Interviewer: How does a small protein grip a surface where greasy side chains lie among positively charged arginines? That is the problem posed by this site on an Actinomadura DUF3291 domain-containing protein.

The target is: MTRFVRFWKDGGGAAGDGPVHVSMNDYLVHRFRDVPRVARAGLRFRRAWPETEGALGLWLATAGDGRRQISVSVWREPADLKLFVHSPSHRQVVRDFRDAGALITTAWTAERLDRRLIWGQAVERLTGALPEARHH

The starting 68-residue minibinder is: NEEDPDGNVSEEELVALLKRMLKQAKKVGIGDKDFVKFAKEFIMLFYVLDKPDPKLEKKILKKVFKNQ

In silico complex, binder last:
Amino acid sequence: MTRFVRFWKDGGGAAGDGPVHVSMNDYLVHRFRDVPRVARAGLRFRRAWPETEGALGLWLATAGDGRRQISVSVWREPADLKLFVHSPSHRQVVRDFRDAGALITTAWTAERLDRRLIWGQAVERLTGALPEARHH
Amino acid sequence: NEEDPDGNVSEEELVALLKRMLKQAKKVGIGDKDFVKFAKEFIMLFYVLDKPDPKLEKKILKKVFKNQ
Repeated sequence: MTRFVRFWKDGGGAAGDGPVHVSMNDYLVHRFRDVPRVARAGLRFRRAWPETEGALGLWLATAGDGRRQISVSVWREPADLKLFVHSPSHRQVVRDFRDAGALITTAWTAERLDRRLIWGQAVERLTGALPEARHH
Repeated sequence: NEEDPDGNVSEEELVALLKRMLKQAKKVGIGDKDFVKFAKEFIMLFYVLDKPDPKLEKKILKKVFKNQ
């Protein structure tokens, strides 16, 4: 049974009462030796999260022996995520870790900014309850 | 205690994670000093810290290395 060690960080944006865009990266690091580098990258993003344009919140999580590194980012709208993905800091992380692990990316809409609701939706996808999370 | 209403996990679960990581670190030849440097990053992440907390680090790492 998978137990996640998880941490939430508020973004700087104000959410309305309406839907939010959610993006999940489920990253499995190939070699445990690379886990410290990957975790440090996560900490840098978490530290910058209040200043990340359009970001409403961020779950970071890990499980098992630490090789599974999960991010669940919550955005005002999909365009904000797209700008973040194309940012220099994000591009640098992709370059640094492209070959260090395997990435599964999932996105969905949540009805509102609710960290507990969103984590439940993430767990359902991480445990293979939904077909897309299991890569059938 | 097992699950925080705000979604944070317990100190016990963090220690358990770090023990599993320490076991793997030893298996692949990562020395204890390198592991400690890495574990401090997780402690900051878990407790949502903006800077290192040496007392908290000592408390957690003492539990992680117990019986080593």

Designer: Every structure and binding outcome here comes from computation, not experiment. Each trial mutates the binder and is compared with the baseline, the best design so far.

Interviewer: If I introduce p.Ala25Phe + p.Glu41Ala, does binding go down?

Designer: Yes, it is predicted to drop. On binder helix 1, Phe25 meets target Phe32, as alanine does. On helix 2, Ala41 gives up glutamate's salt bridge to target Arg40 and most contact with Leu43. Either mutation could be responsible.

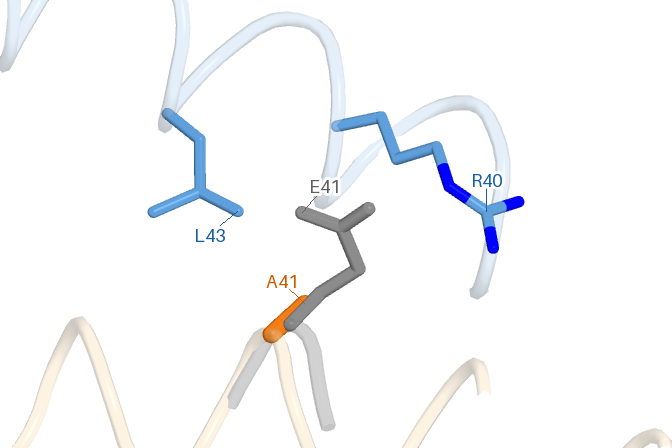
p.Glu41Ala, with the old side chain gray, the new one orange, and target Arg40 and Leu43 blue. These views use one predicted model apiece and draw its polar contacts as dashes; a bond that most other predictions lack is treated as absent in the text.

Interviewer: Does p.Leu17Lys + p.Glu41Leu favour binding or disfavour it?

Designer: Strongly disfavours it, by prediction, and no reliable pose emerges. Binder Leu17, on helix 1, normally rests against target Val5 and Thr62, where burying a charge may be costly.

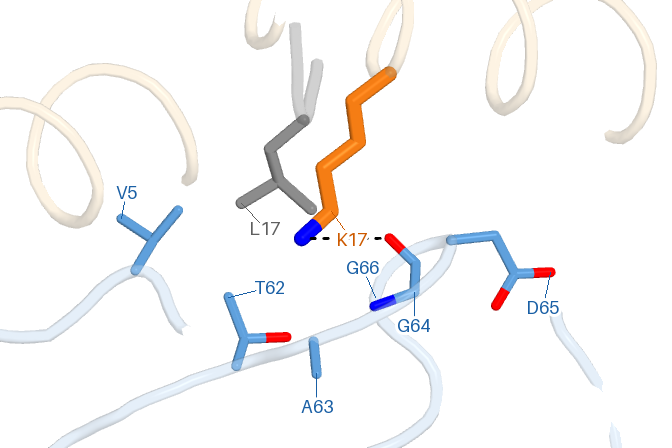
p.Leu17Lys near target Val5 and Thr62.

Interviewer: Quick check on p.Asp6Phe + p.Arg20His: gain, loss, or wash?

Designer: A predicted loss. In the binder's opening loop, Phe6 replaces glancing contacts with packing against target Arg116, Trp119 and Gly120. However, the shorter His20 loses arginine's hydrogen bond to the backbone of target Gly64.

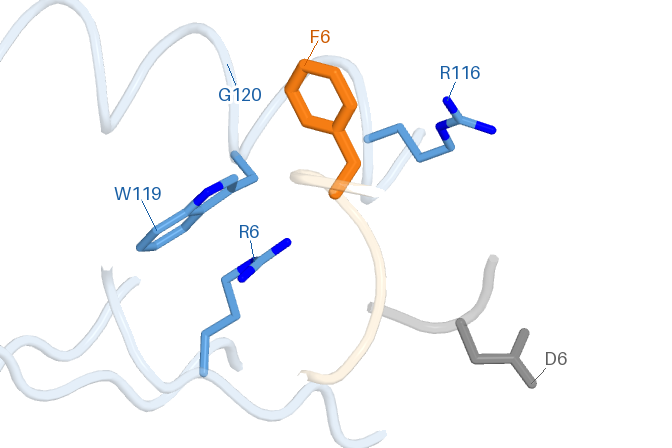
p.Asp6Phe near target Arg116, Trp119 and Gly120, with the old binder laid onto the new pose.

Interviewer: Does p.Leu17Tyr + p.Gln24Asn make a better or a worse binder?

Designer: A worse one is expected. Tyrosine may crowd target Val5 and Thr62, and asparagine may fall short of Phe32 and Asp65, but the pose is too uncertain to tell.

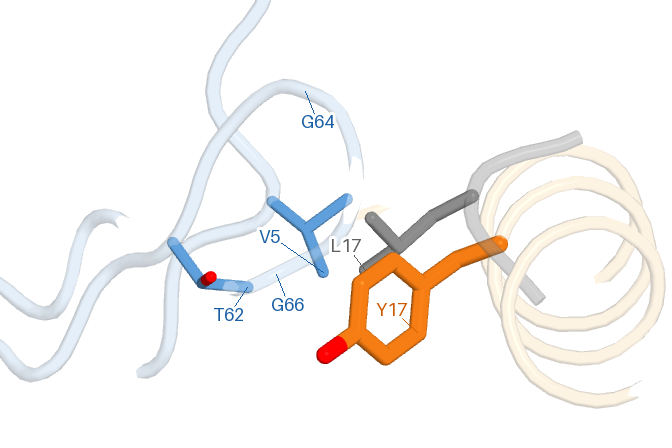
p.Leu17Tyr near target Val5 and Thr62.

Interviewer: With p.Asp6Leu + p.Met21Glu, does binding go down?

Designer: Yes, predicted binding falls sharply, leaving no dependable pose. Binder Met21 lies against target Phe32 and Asp65, so glutamate would plausibly put a negative charge beside both a greasy ring and another acid.

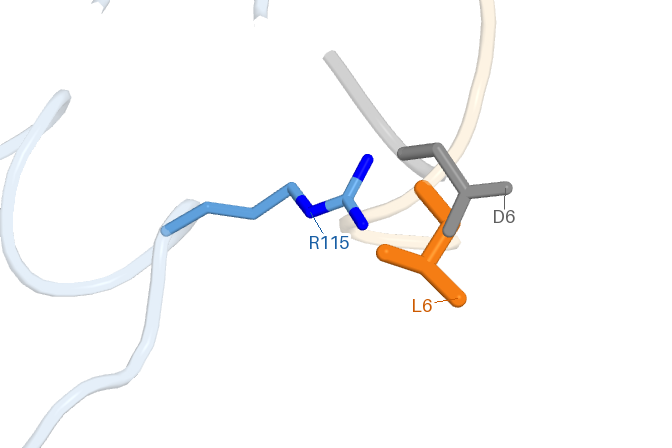
p.Asp6Leu near target Arg115, with the variant laid onto the earlier pose.

Interviewer: Is p.Leu14Ser + p.Met44Phe favourable or unfavourable?

Designer: Neither, the prediction suggests, so the baseline stays. Binder position 14 loses only a faint touch on target Val5, while position 44 grazes target Arg47 with either side chain.

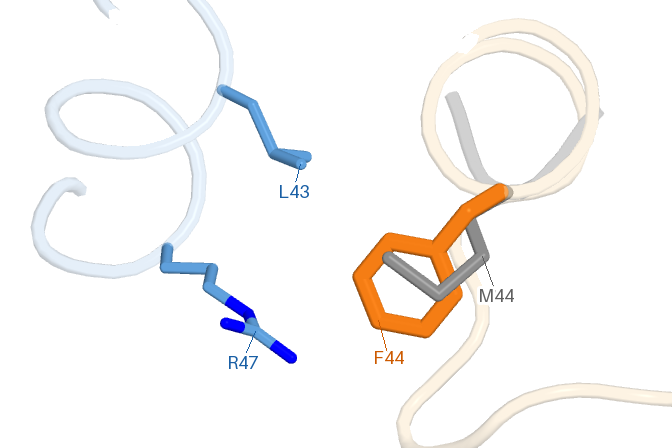
p.Met44Phe near target Leu43 and Arg47.

Interviewer: And p.Leu17Val + p.Leu45Lys: gain, loss, or wash?

Designer: A computed loss, with an unresolved pose. Binder Leu45, on helix 2, nestles among target Phe7, Leu43, Arg46 and Leu60. Lysine probably suits neither those oily residues nor the arginine, though shortening binder Leu17 may also matter.

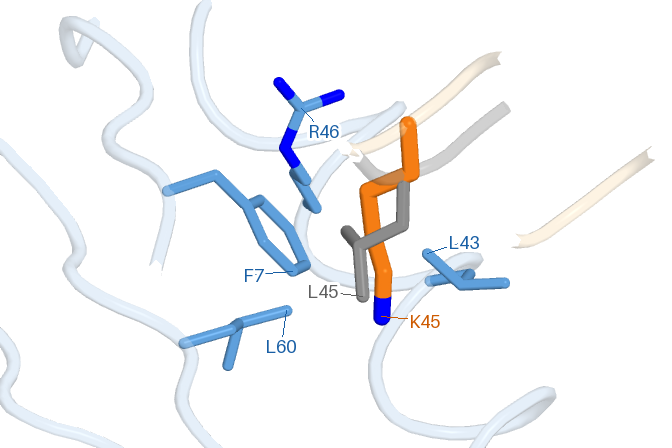
p.Leu45Lys near target Phe7, Leu43, Arg46 and Leu60.

Interviewer: Is the binder better or worse with p.Gln24Val + p.Phe38Met?

Designer: Better, as modelled, and both mutations enter the baseline. Binder Val24 keeps glutamine's contacts with target Phe32 and Asp65. Flexible Met38 retains target Pro36 and trades Ala39 for Phe32. Together they may fit more snugly around that aromatic ring.

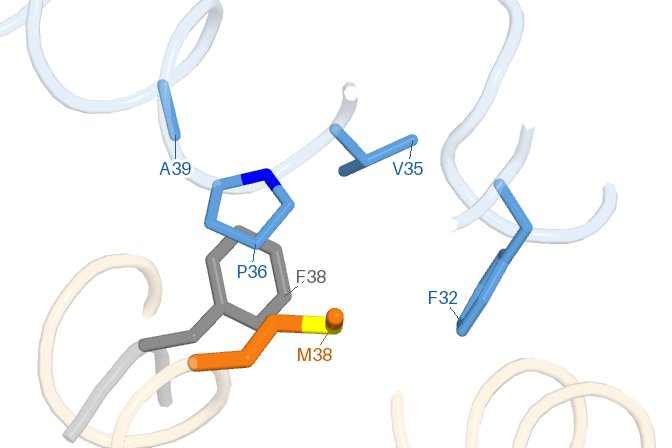
p.Phe38Met near target Phe32, Pro36 and Ala39.

Interviewer: If I add p.Asp6Lys + p.Val9Ser, does binding go down?

Designer: No, predicted binding goes up, and this becomes the baseline. Binder Lys6 exchanges a salt bridge with target Arg115 for one with Asp10, and meets target Trp8. Binder Ser9 keeps valine's contacts while its hydroxyl adds hydrogen bonds to the target backbone at Phe4 and Arg6.

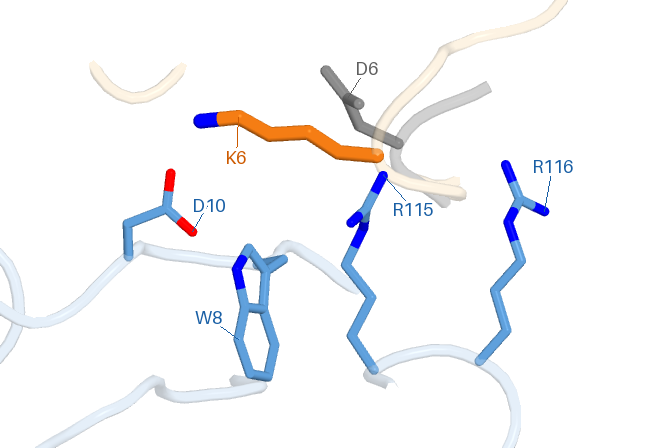
p.Asp6Lys near target Trp8, Asp10 and Arg115.

Interviewer: Does p.Lys6Trp + p.Met21Phe favour binding or disfavour it?

Designer: The prediction heavily disfavours it. Binder Trp6 meets target Arg116 but forfeits the bonds to Asp10 and Arg115. Binder Phe21 still reaches target Phe32, yet binder Ala25 no longer does, perhaps through crowding.

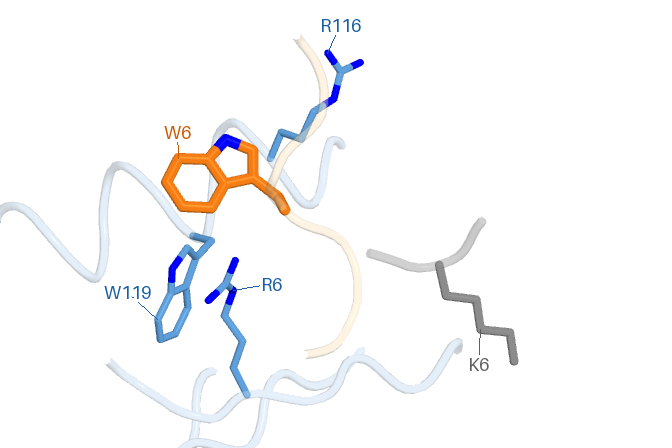
p.Lys6Trp near target Arg116 and Trp119, with the old binder laid onto the new pose.

Interviewer: Gain, loss, or wash for p.Met21Asn + p.Ile30Tyr?

Designer: A large predicted loss. Binder Asn21 gains a hydrogen bond to target Asp65's backbone, but is probably too polar a partner for Phe32. Binder Tyr30 keeps isoleucine's contacts, while nearby Val28 loses its backbone hydrogen bond to target Arg33.

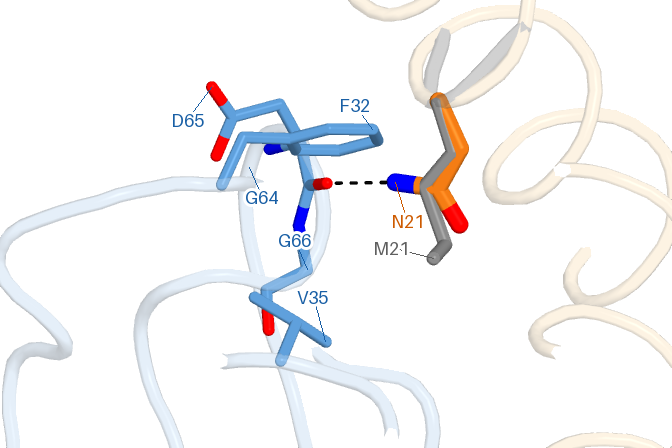
p.Met21Asn near target Phe32 and Asp65.

Interviewer: Would p.Lys6Arg + p.Ser9Ala give a better or a worse binder?

Designer: Worse, by computation. Arginine preserves the binder's charge but not the bridge to target Asp10. Binder Ala9 keeps the backbone pairing with target Arg6 but lacks the hydroxyl behind serine's extra hydrogen bonds.

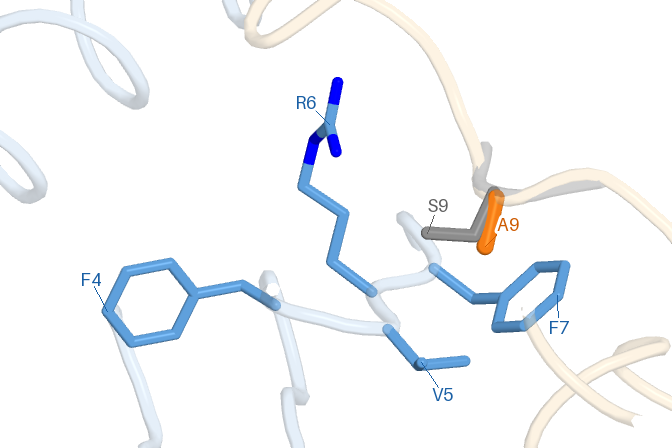
p.Ser9Ala near target Phe4, Val5 and Arg6.

Interviewer: Does binding go down with p.Glu13Lys + p.Val28Ile?

Designer: Yes, it is expected to drop, although binder Ile28 gains contact with target Phe32. Binder Glu13 only brushes target Arg3, but a lysine there may be repelled.

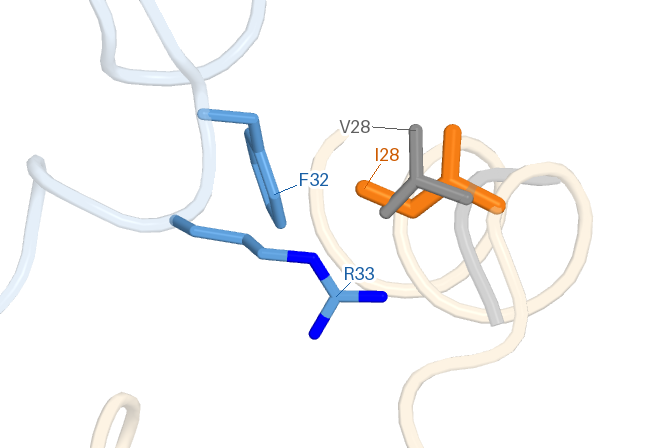
p.Val28Ile near target Phe32 and Arg33.

Interviewer: Does p.Asn8Glu + p.Gly29Tyr help binding or hinder it?

Designer: Hinders it, as modelled. Binder Glu8 gains a salt bridge to target Arg115 but loses asparagine's hydrogen bond to the backbone of target Trp8. Binder Lys6 also loses its hydrogen bond to that arginine, so the trade may be poor. Position 29 merely skims target Arg33 either way.

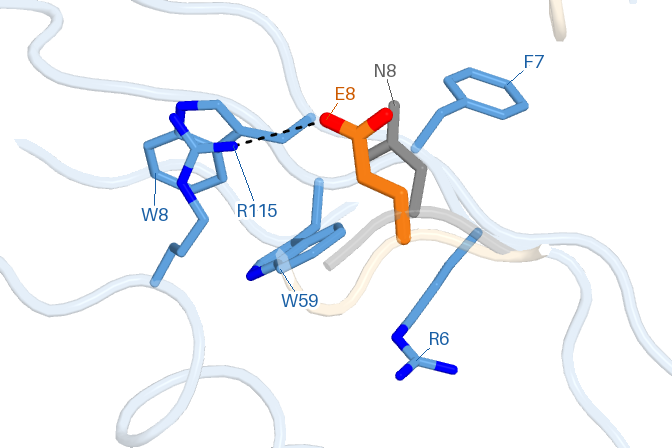
p.Asn8Glu near target Phe7, Trp8, Trp59 and Arg115.

Interviewer: Quick check on p.Glu13Lys + p.Ile30Pro: gain, loss, or wash?

Designer: A predicted loss, despite new salt bridges from binder Glu3. In the loop between the binder's helices, Pro30 keeps target Phe32 but releases Arg33. Both trials containing Lys13 fare worse, though neither isolates it.

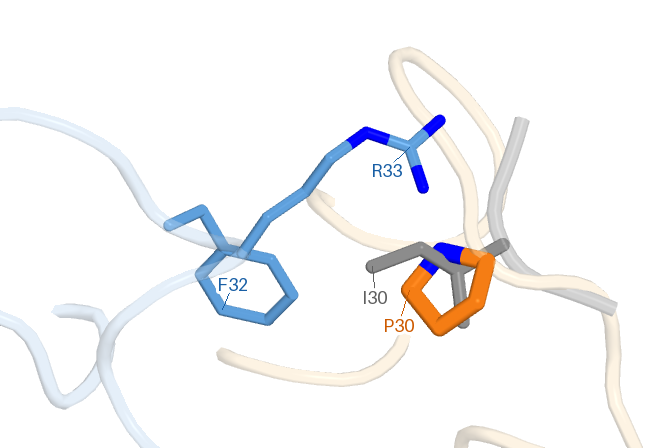
p.Ile30Pro near target Phe32 and Arg33.

Interviewer: Does p.Glu41Ile + p.Val48Asp make the binder better or worse?

Designer: Better, by prediction, and both join the baseline. Binder Ile41 surrenders the salt bridge to target Arg40 but lies against Pro36, Ala39 and Arg40. Just beyond helix 2, Asp48 keeps valine's packing with target Lys9 and Arg46 and adds salt bridges to both.

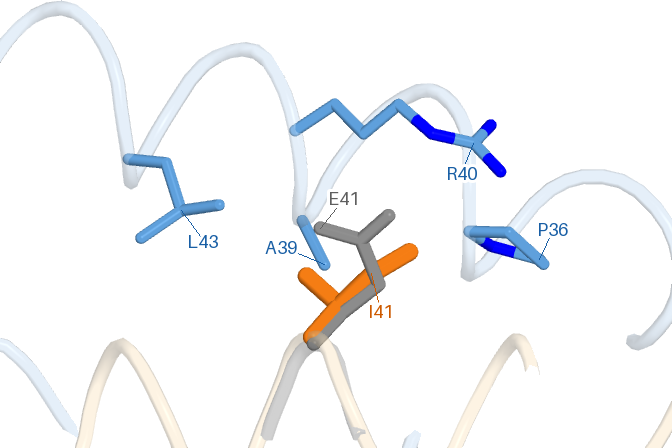
p.Glu41Ile near target Pro36, Ala39 and Arg40.

Interviewer: If I introduce p.Met44Tyr + p.Asp48Tyr, does binding go down?

Designer: Yes, computed binding drops. Binder Tyr44 keeps target Leu43 and adds a backbone hydrogen bond to Arg46, but uncharged Tyr48 loses aspartate's salt bridges, which seems the likelier cost.

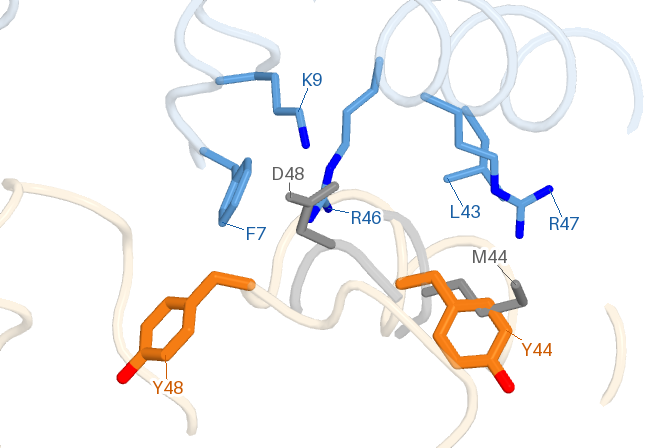
p.Met44Tyr + p.Asp48Tyr near target Lys9, Leu43 and Arg46.

Interviewer: Which design comes out best overall?

Designer: The one carrying p.Asp6Lys + p.Val9Ser + p.Gln24Val + p.Phe38Met + p.Glu41Ile + p.Val48Asp. It is predicted to bind far better than the start, with a confidently modelled interface.

Its sequence is: NEEDPKGNSSEEELVALLKRMLKVAKKVGIGDKDFVKMAKIFIMLFYDLDKPDPKLEKKILKKVFKNQ

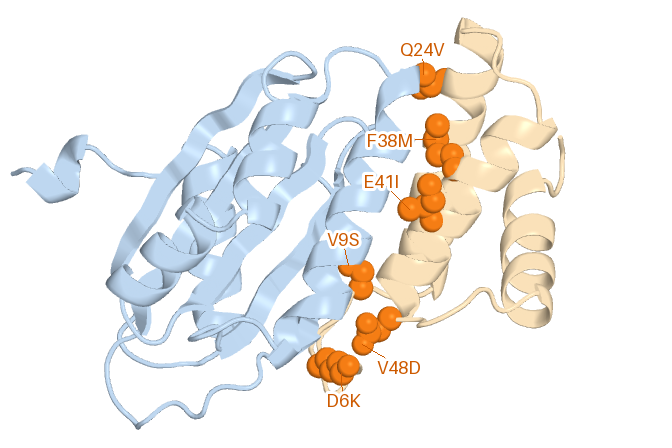
The final complex, with the target pale blue, the binder pale orange, and side chains that differ from the start as orange spheres.

Interviewer: So what does this target want from a binder?

Designer: The predictions favour a nonpolar centre with well-placed polar groups around it, though paired mutations make each position's role an inference. Binder Met21, Val24, Ala25, Ile30 and Met38 surround target Phe32. Binder Leu17 covers target Val5 and Thr62, while binder Ile41, Phe42 and Leu45 extend the greasy face along helix 2.

At the edges, they favour hydrogen bonds to the target backbone from binder Asn8, Ser9 and Arg20, a lysine at position 6 that can approach target Asp10, and an aspartate at 48 facing target Lys9 and Arg46.

They argue against charges at binder positions 17, 21 and 45, polar or bulkier replacements for Met21, aromatic rings at 6 or 48, and lysine at 13.